# Substitutions in an antibody Fv against a DUF1871 family protein

The target was a DUF1871 family protein from a Bacteroidales bacterium.

Target sequence: MEQKVTPNSLFDQVNALLSSWNPLEVPDYVADTEYKDYVYDILDILKSGKDMESYIYNDMFVRAMGLGPSESAEREISTLCRSIENVYKEYSKSYEKY

Starting Fv, numbered sequentially along each chain: VH: QVQLQESGPGLVKPSETLSLTCTVSGGSVSSSGYSWGWIRQPPGKGLEWIGSIGHKGTTIYNPSLKSRVTISVDTSKNQFSLKMNSMTAADTAVYYCARLGWLESRSGSYYSGSYFDYWGQGTLVTVSS VL: QSALTQPPSVSGAPGQRVAISCTGSSANIGAGVDVHWYQQLPRTAPKLLIYGNNYRPSGVPDRFSGSQSGTSASLVITGLQPEDEADYFCQSRERRRLQQVFGTGTKVTVL

Co-folded model of the target and the binder:
């Protein structure tokens, strides 16, 4: 059964990926809202084709969150970016507007 | 129920490293849902947040102190610790450890509230020449 | 750096009402982040007094109340008691990160 998609479904799917990653280690019920402000930026990047990995690593993780660079963070962010791109690709293909 | 107790030296020489430990009882430092913080208060002055550590070990530091602060956790001893390098007289303060709790954001705001619900009794650290 | 501003002191007679302001910025209170309050009795650790702008933990008398509007918050003590003589601190966090920000502190004197 295909997942039913609404106008906010892309936002919700990207937010779920950021919330699951949860780099600030907030409780799960806080994580659902903590990263929403960044999701808007990510959606704009997906539409523009700009460098999402650089945004998430440099602008979000390091500068905005104040977290330290590490090889594990780089791998996590690379994996996250691929997941976000896949969600965007599938959303663009399967979304039906009625 | 949850109790926190600071331990460490009360006297530190200028330029040396402060090392403090907070022992947690009645709860676990690994408990998801809480973070653990260090706050200091110079005599007669206000509270300054130093930094916090999450249940998986992620640290967030006060930017003004970040270059000389390290917070760590030892789950086997149910403790978290503070190291602060290059101490000066300006670092003389009562140092508190505290548990950081959370509230869901209100009215659809993206910014959760966080508050310190349990505090240690504090330990005075004097930096003397 | 981004301390929340409080008046240095307020005073009142027993039974009176006192109010303590806590002024922040768009980076914290103005972004909709909740405000919490702590009472610090002489020579003791701070104790959580109000959280989430206006929730009282168990054991805190209802003569303590909090509110928030715009970039500011307020703690109100009604029916002021001698044991309320203490320092009071507000606290919030920065908008996009878990950086905790305390107020400058207010000494309440009971005349």
């Amino acid at each position: 059964m295909e997942q039913k998609v609404t106008p906010n479904s892309l936002f919700d799917q990207v937010n779920a990926l950021l919330s699951s990653w949860n780099p600030l280690e907030v409780p799960d019920y806080v994580a659902d809202t903590e990263y929403k402000d960044y999701v808007y930026d990510i959606l704009d990047i997906l539409k523009s084709g700009k460098d999402m990995e650089s945004y998430i690593y440099n602008d979000m993780f390091v500068r905005a969150m104040g977290l330290g660079p590490s090889e594990s963070a780089e791998r996590e962010i690379s994996t996250l970016c691929r997941s976000i791109e896949n969600v965007y690709k599938e959303y663009s293909k399967s979304y039906e507007k009625y | 129920q949850v109790q926190l107790q600071e331990s460490g030296p009360g006297l530190v020489k200028p330029s040396e490293t402060l090392s403090l430990t907070c022992t947690v009882s009645g709860g676990s430092v690994s408990s998801s849902g809480y973070s653990w913080g260090w706050i200091r208060q110079p005599p007669g002055k206000g509270l300054e947040w130093i930094g916090s550590i999450g249940h998986k070990g992620t640290t967030i530091y006060n930017p003004s102190l970040k270059s000389r602060v390290t917070i760590s956790v030892d789950t086997s001893k149910n403790q978290f610790s503070l190291k602060m390098n290059s101490m000066t007289a300006a670092d003389t303060a009562v140092y508190y450890c505290a548990r950081l709790g959370w509230l869901e954001s209100r009215s659809g705001s993206y910014y959760s509230g966080s508050y310190f619900d349990y505090w240690g009794q504090g330990t005075l650290v004097t930096v003397s020449s | 750096q981004s301390a929340l501003t409080q008046p240095p002191s307020v005073s009142g007679a027993p039974g009176q009402r006192v109010a303590i302001s806590c002024t922040g910025s768009s980076a914290n209170i103005g972004a909709g982040v909740d405000v919490h309050w702590y009472q610090q009795l002489p020579r003791t650790a701070p104790k959580l007094l109000i959280y989430g702008n206006n929730y009282r933990p168990s054991g805190v008398p209802d003569r303590f109340s909090g509110s928030q509007s715009g970039t500011s918050a307020s703690l109100v003590i009604t029916g002021l008691q001698p044991e309320d003589e203490a320092d009071y601190f507000c606290q919030s966090r920065e908008r996009r990160r878990l950086q905790q920000v305390f107020g400058t502190g207010t000494k309440v004197t009971v005349l």

The structures and the effect of every substitution were predicted by computer, and nothing was measured.

## CDR-H3 and CDR-H2 along target residues 24 to 30

Bearing L to F at position 103 of VH, the first candidate was predicted to bind less strongly than its parent, the starting design. This CDR-H3 leucine had only grazed target V30, and the phenylalanine grazed Y29 instead. Elsewhere, VH G57 lost its backbone hydrogen bond to target E25, and VH Y110 stopped resting against target K36 and Y40. The rigid ring may have shifted the loop without finding any useful packing of its own.

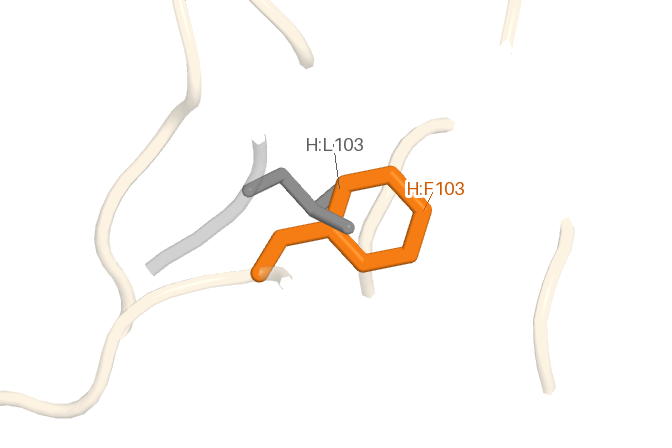
L to F at position 103 of VH, with the old side chain gray and the new one orange; target residues, blue in these close-ups, are too distant to appear here. Here and below, any dashes link polar atoms that lie close in one sampled model; a bond that most other predictions lack is treated as absent in the text.

The predicted effect of I to V at position 60 together with E to Y at position 104, both in VH, was severely detrimental. In the parent, I60 in CDR-H2 lay against target L24 and L67, while E104 in CDR-H3 lay against target Y29. The candidate could not be placed reliably on the target, so its contacts were unknown. The shorter valine may have fallen short of the leucines, or the tyrosine may have crowded Y29, but the two substitutions were not separated.

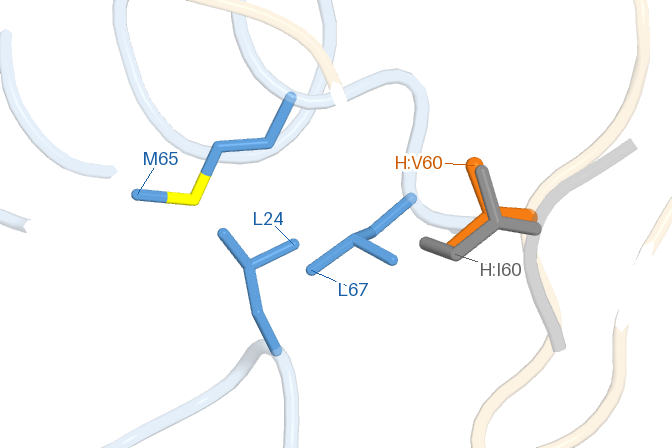
I to V at position 60 of VH, with target L24, M65 and L67.

When G to R at position 54 went into VH, predicted affinity fell sharply. This CDR-H2 glycine made only glancing contact with target E25, and the arginine candidate had no dependable binding pose. A positive charge near a glutamate looks attractive on paper, but VH K56, G57 and T58 already held E25 with hydrogen bonds. There was probably too little room for so long a side chain.

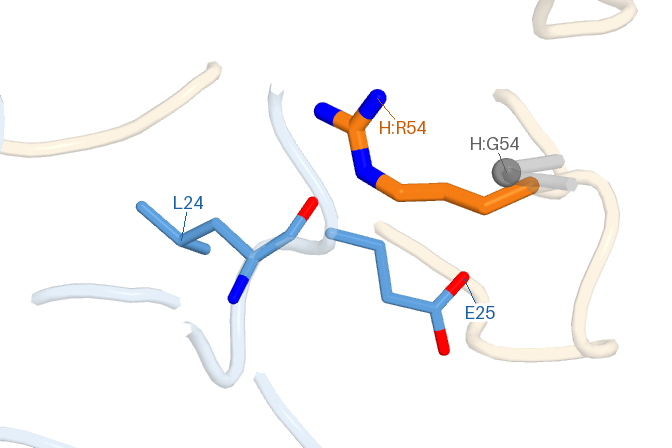
G to R at position 54 of VH, with target L24 and E25.

## CDR-L3 and CDR-H3 at the hydrophobic loop and acidic helix

Modelling R to I at position 96 with L to M at position 98, both in VL, suggested poorer binding. In CDR-L3, R96 had formed salt bridges with target D37 and D41 and a backbone hydrogen bond to Y38. Isoleucine gave these up and made only nonpolar contact with Y38 and A64. At position 98, methionine kept the leucine's contact with target L24 but lost V26, and VH Y110 also lost its packing against target Y40. Either substitution could have been responsible.

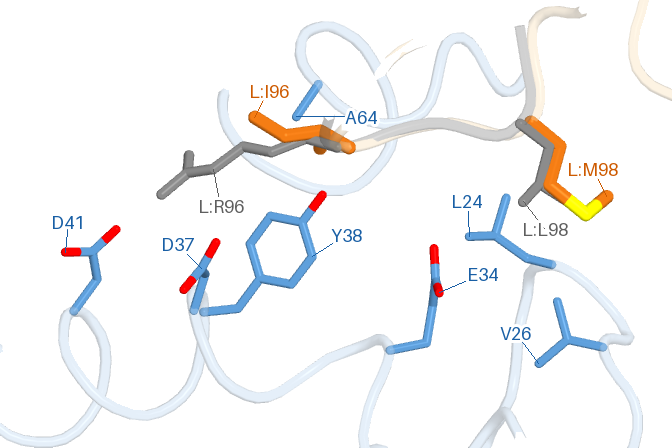
R to I at position 96 and L to M at position 98 of VL, with target L24, V26, D37, Y38, D41 and A64 among the residues shown.

With L to N at position 98 of VL as its only substitution, the next candidate was expected to bind more weakly than the parent. Like methionine, asparagine reached target L24 but not V26. VH H55 gained a backbone hydrogen bond to target E25, while VH Y110 lost its packing against target K36 and Y40. Leucine's branched, nonpolar end seemed better suited to spanning L24 and V26 than a polar amide, which is costly to bury against hydrocarbon.

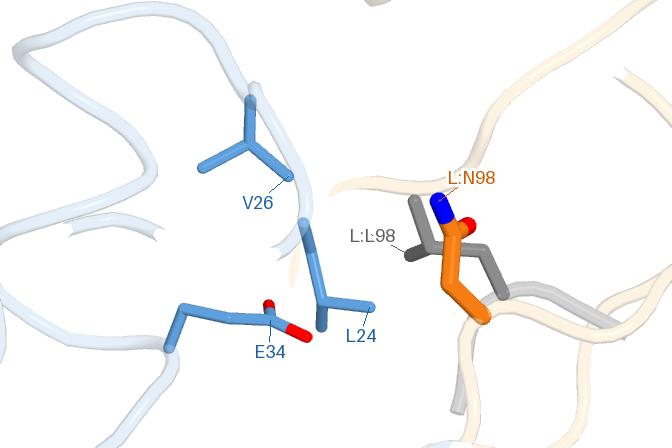
L to N at position 98 of VL, with target L24, V26 and E34.

The computed effect of Y to V at position 110 of VH plus R to L at position 93 of VL was strongly unfavorable. Y110 in CDR-H3 had lain across target K36, D37 and Y40 and hydrogen-bonded to Y40. R93 in CDR-L3 had formed a salt bridge with target E34. No trustworthy complex emerged for the candidate. Valine lacks tyrosine's reach and hydroxyl, and leucine cannot pair with a carboxylate, so both were plausible causes.

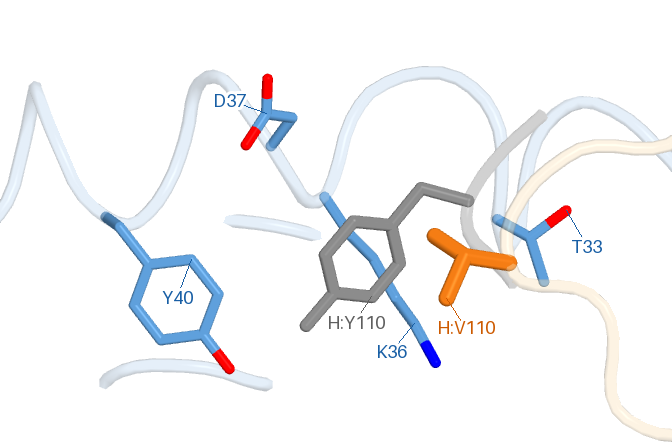
Y to V at position 110 of VH, overlaid on the parent's pose, with target T33, K36, D37 and Y40.

## The target's E25 loop and the contacts around it

When G to E at position 54 and Y to N at position 110 were put into VH, modelled affinity dropped steeply. Again the binding pose was too uncertain to interpret. Glutamate would have brought both bulk and a like charge to where glycine had skimmed target E25, and asparagine could hardly cover the stretch of target K36, D37 and Y40 that tyrosine had. Their shares of the loss were unknown.

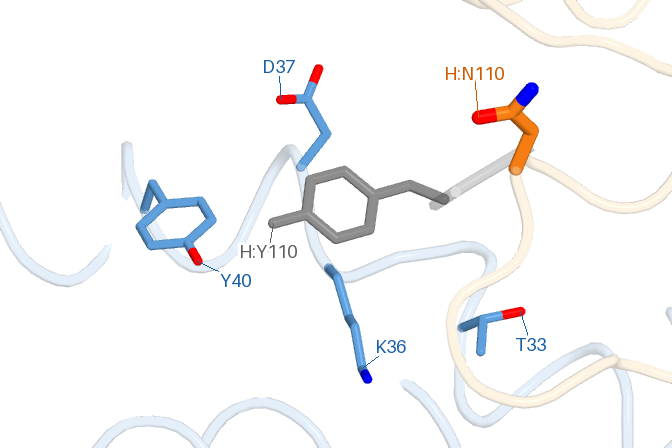
Y to N at position 110 of VH, overlaid on the parent's pose, with target T33, K36, D37 and Y40.

The prediction for G to A at position 54 of VH pointed to better binding, and this candidate became the parent. Where glycine had hardly reached target E25, alanine sat against it. A methyl group probably filled a small gap that could not take arginine or glutamate. Alanine also restricts the backbone more than glycine does, which may have steadied CDR-H2.

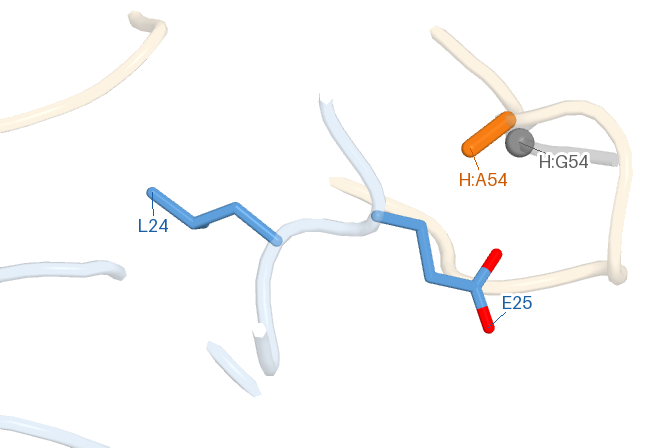
G to A at position 54 of VH, with target L24 and E25.

Carrying T to S at position 58 of VH and R to V at position 96 of VL, the Fv was predicted to bind less strongly than the new parent. Serine preserved the threonine's hydrogen bonds and packing with target E25 and added a hydrogen bond to the backbone of P23. In VL, valine kept contact with target D37 and the backbone hydrogen bond to Y38, but lost the packing against Y38 and the salt bridges to D37 and D41. The visible losses were all in VL, though that did not establish which substitution was at fault.

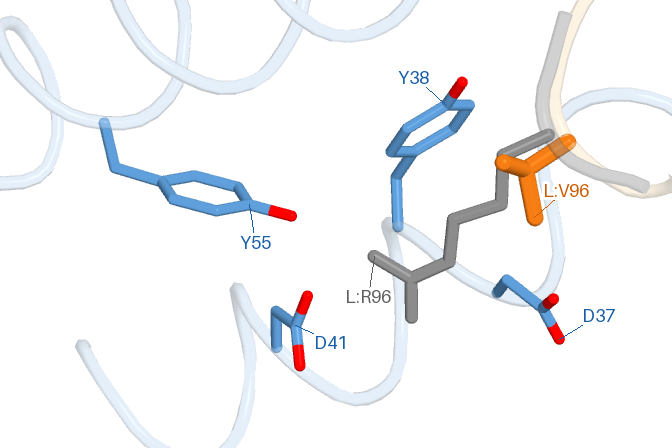
R to V at position 96 of VL, with target D37, Y38, D41 and Y55.

The modelled effect of G to L at position 57 of VH was detrimental. Both residues made a backbone hydrogen bond to target E25, so the contacts did not explain the result. Glycine can adopt backbone angles that strain other residues, and this part of CDR-H2 may have needed that freedom.

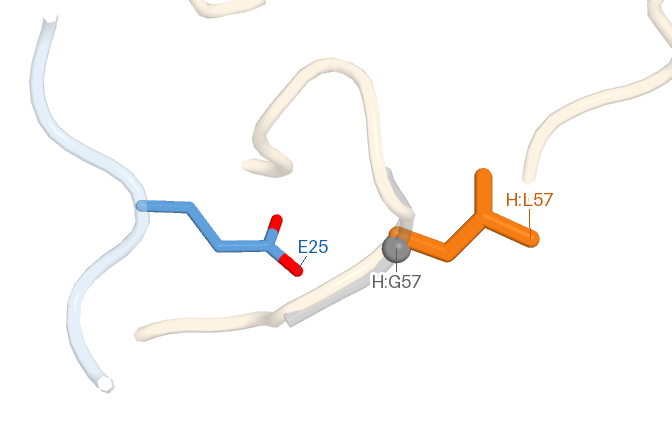
G to L at position 57 of VH, with target E25.

Putting A to K at position 54 and I to T at position 60 into VH lowered predicted affinity by a large margin. The parent's A54 fitted against target E25 and its I60 against target L24 and L67, whereas the candidate found no convincing pose. Threonine offered those leucines a smaller, more polar partner, which may have contributed. Still, every candidate with a long side chain at position 54 had fared very badly whatever its charge, consistent with a limit on size.

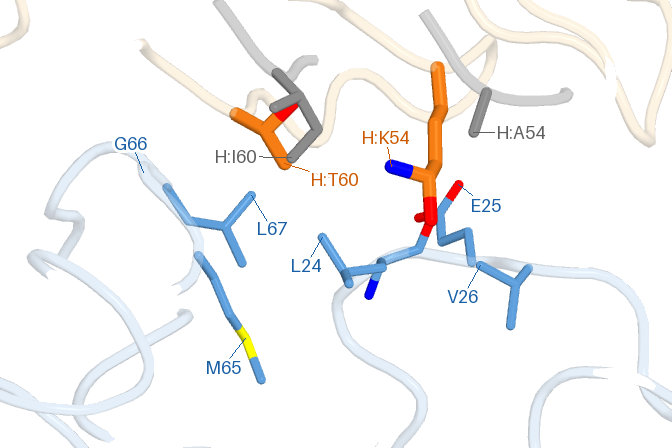
A to K at position 54 and I to T at position 60 of VH, with target L24, E25, V26, M65, G66 and L67.

## The VH loops facing target P23 to V30

Evaluating S to P at position 112 of VH gave a prediction of poorer binding. This CDR-H3 serine rested on target V30, and proline kept that contact while adding Y29, so lost packing was not the explanation. Proline removes a backbone NH and constrains the chain, which might have cost the loop more than the added contact returned.

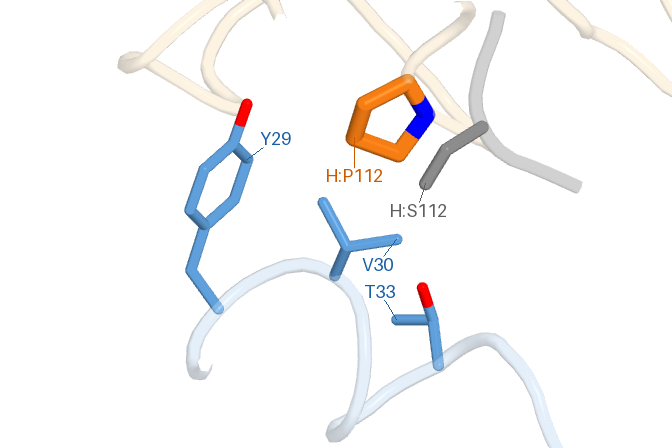
S to P at position 112 of VH, with target Y29, V30 and T33.

Bearing S to G at position 32 of VH, the candidate was computed to bind with about the same strength, and the parent was retained. The CDR-H1 serine had merely brushed target P27, and glycine made no consistent contact. A side chain this peripheral probably contributed little.

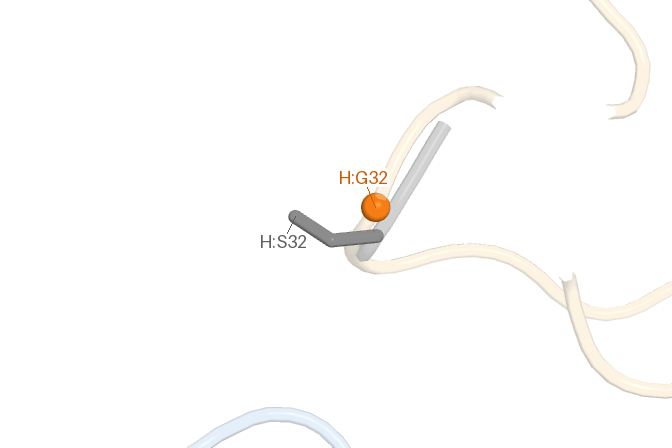
S to G at position 32 of VH, with no target residue near enough to show.

The predicted effect of T to S at position 58 of VH, this time alone, was unfavorable. As before, serine kept the interactions with target E25 and gained a hydrogen bond to the P23 backbone, so the contacts gave no reason for a decline. Threonine's methyl group may have helped orient the hydroxyl or shield it from water. The result also meant that the earlier paired loss could not be assigned simply to valine at VL position 96.

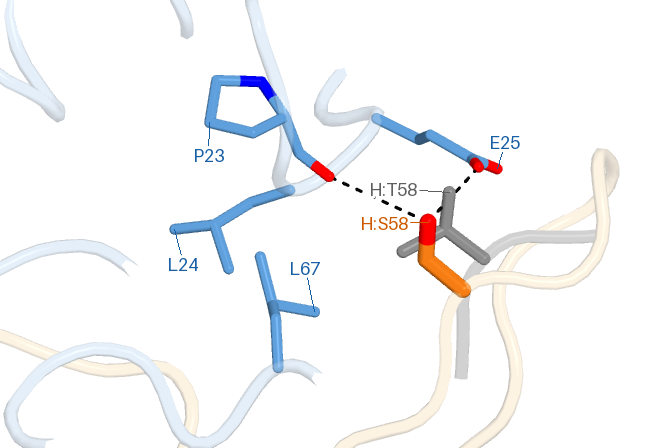
T to S at position 58 of VH, with target P23, L24, E25 and L67.

When K to T at position 56 was introduced into VH, expected affinity fell a long way. Lysine had lain against target E25 and made a backbone hydrogen bond to it, and the threonine candidate could not be positioned with any certainty. Threonine could in principle make the same backbone bond. The loss therefore hinted that lysine's length or charge mattered, or that branching close to the backbone distorted CDR-H2.

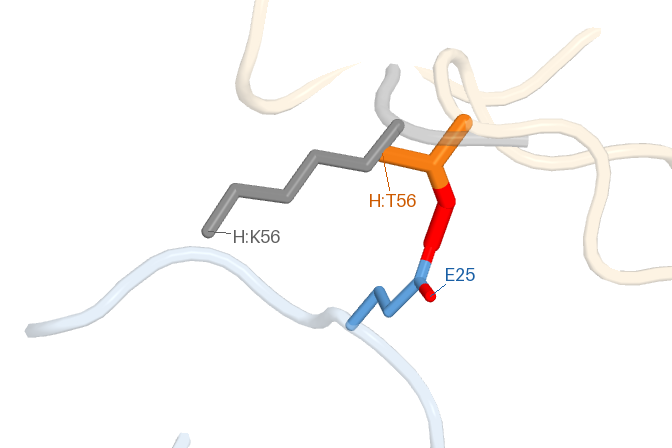
K to T at position 56 of VH, with target E25.

## CDR-L1 and CDR-L3

Modelling V to F at position 33 of VL suggested better binding, and this candidate, which also carried VH A54, became the parent. Neither residue at this CDR-L1 position touched the target consistently, but contacts changed elsewhere. VL R97 gained a backbone-to-backbone hydrogen bond with target A64 and packing against G66, and VH W102 regained packing against target Y29 that the starting design had shown. Meanwhile, VL R96 lost its salt bridges to target D37 and D41 and its backbone hydrogen bond to Y38. The larger ring may have acted indirectly by repositioning CDR-L3, into an arrangement where those salt bridges were apparently dispensable.

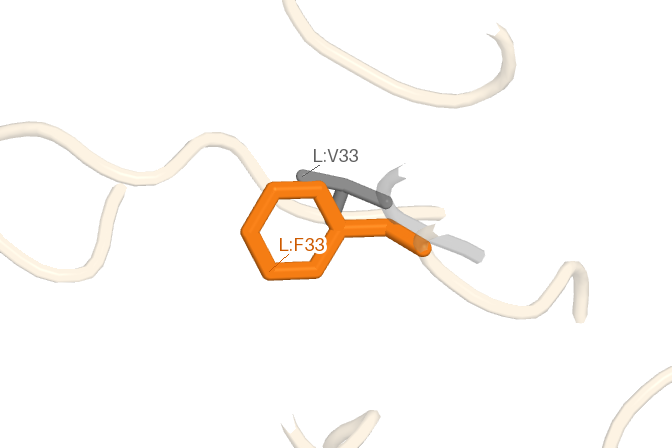
V to F at position 33 of VL, with no target residue near enough to show.

With R to L at position 93 of VL, the Fv was predicted to bind far less strongly than that parent. Arginine had paired with target E34, and no reliable pose was obtained with leucine. Previously tried alongside a VH substitution, this one now proved sufficient for a large loss. A nonpolar residue here probably left the E34 carboxylate in the interface without a compensating charge.

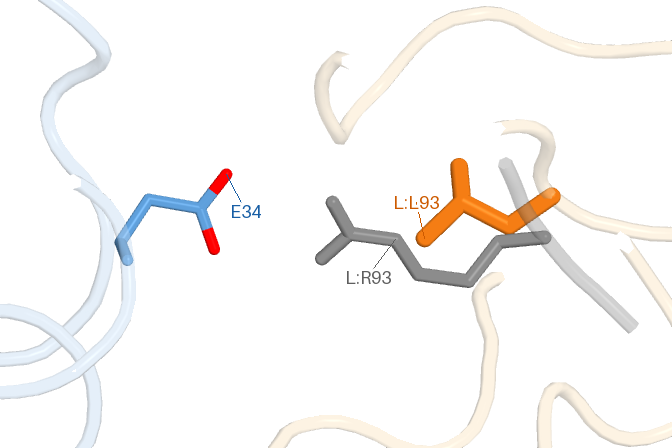
R to L at position 93 of VL, with target E34.

## CDR-H1 and CDR-H3 near target Y29

The computed effect of G to N at position 33 with L to M at position 103, both in VH, was favorable, and both were kept. In CDR-H1, glycine had lightly touched target P27, and asparagine brushed both P27 and Y29. In CDR-H3, the parent's leucine grazed target Y29, and methionine grazed Y29 and V30. Flexible methionine may have suited this edge better than the phenylalanine tried earlier. However, such faint contacts did not clearly explain the gain, and neither substitution was tested alone.

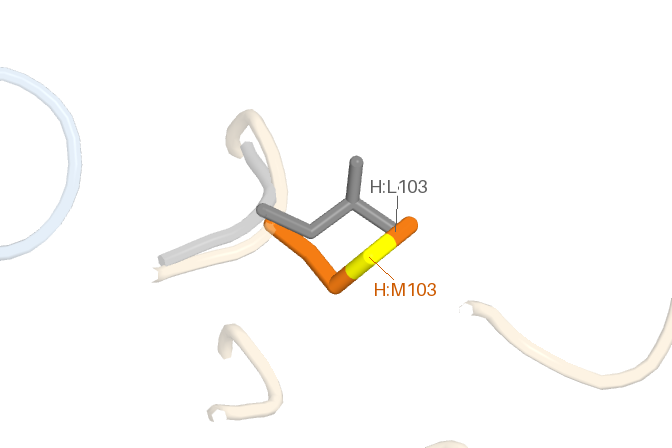
L to M at position 103 of VH, with no target residue near enough to show.

## The whole interface

That candidate was the best overall, with predicted binding far better than the starting design's. It carried N33, A54 and M103 in VH and F33 in VL.

Final Fv: VH: QVQLQESGPGLVKPSETLSLTCTVSGGSVSSSNYSWGWIRQPPGKGLEWIGSIAHKGTTIYNPSLKSRVTISVDTSKNQFSLKMNSMTAADTAVYYCARLGWMESRSGSYYSGSYFDYWGQGTLVTVSS VL: QSALTQPPSVSGAPGQRVAISCTGSSANIGAGFDVHWYQQLPRTAPKLLIYGNNYRPSGVPDRFSGSQSGTSASLVITGLQPEDEADYFCQSRERRRLQQVFGTGTKVTVL

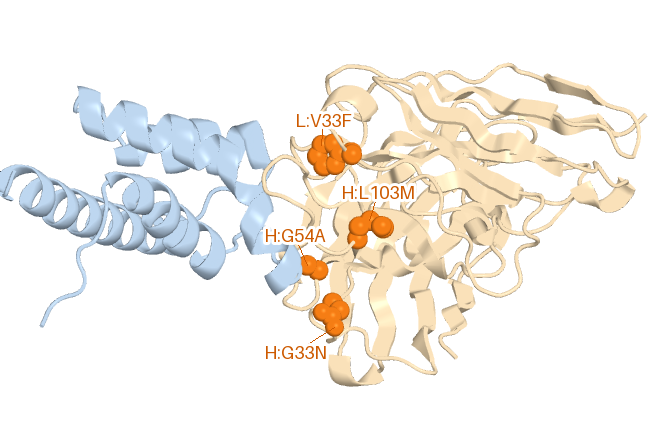
The final complex, with the target pale blue, the Fv pale orange and the side chains that differ from the start as orange spheres.

The predictions favored a close fit of CDR-H2 around target E25. In VH, that meant a small alanine at 54, lysine at 56, glycine at 57 and threonine at 58. They also favored branched nonpolar side chains beside it, with VL L98 spanning target L24 and V26, and VH I60 meeting target L24 and L67, although I60 was only ever changed in pairs. VH W102 covered target V26, P27, Y29 and V30 with its large aromatic ring but was never varied.

On the acidic helix, the clearest preference was for a positively charged arginine at VL 93, opposite target E34. VL R95 and VH Y111 engaged target D37, though neither was tested. VL R96 and R97 ended up hydrogen-bonded to the target backbone around R63 and A64, and an aromatic residue at VL 33 was favored despite making no steady contact itself.

The predictions argued against long side chains at VH 54, threonine at VH 56, leucine at VH 57, phenylalanine at VH 103, leucine at VL 93 and a polar residue at VL 98. They also disfavored serine at VH 58 and proline at VH 112, even though each added a contact. Overall, they favored keeping the E25 hydrogen bonds and the E34 salt bridge, filling the gap beside E25 with just a methyl group, and making further adjustments at the edges of the interface.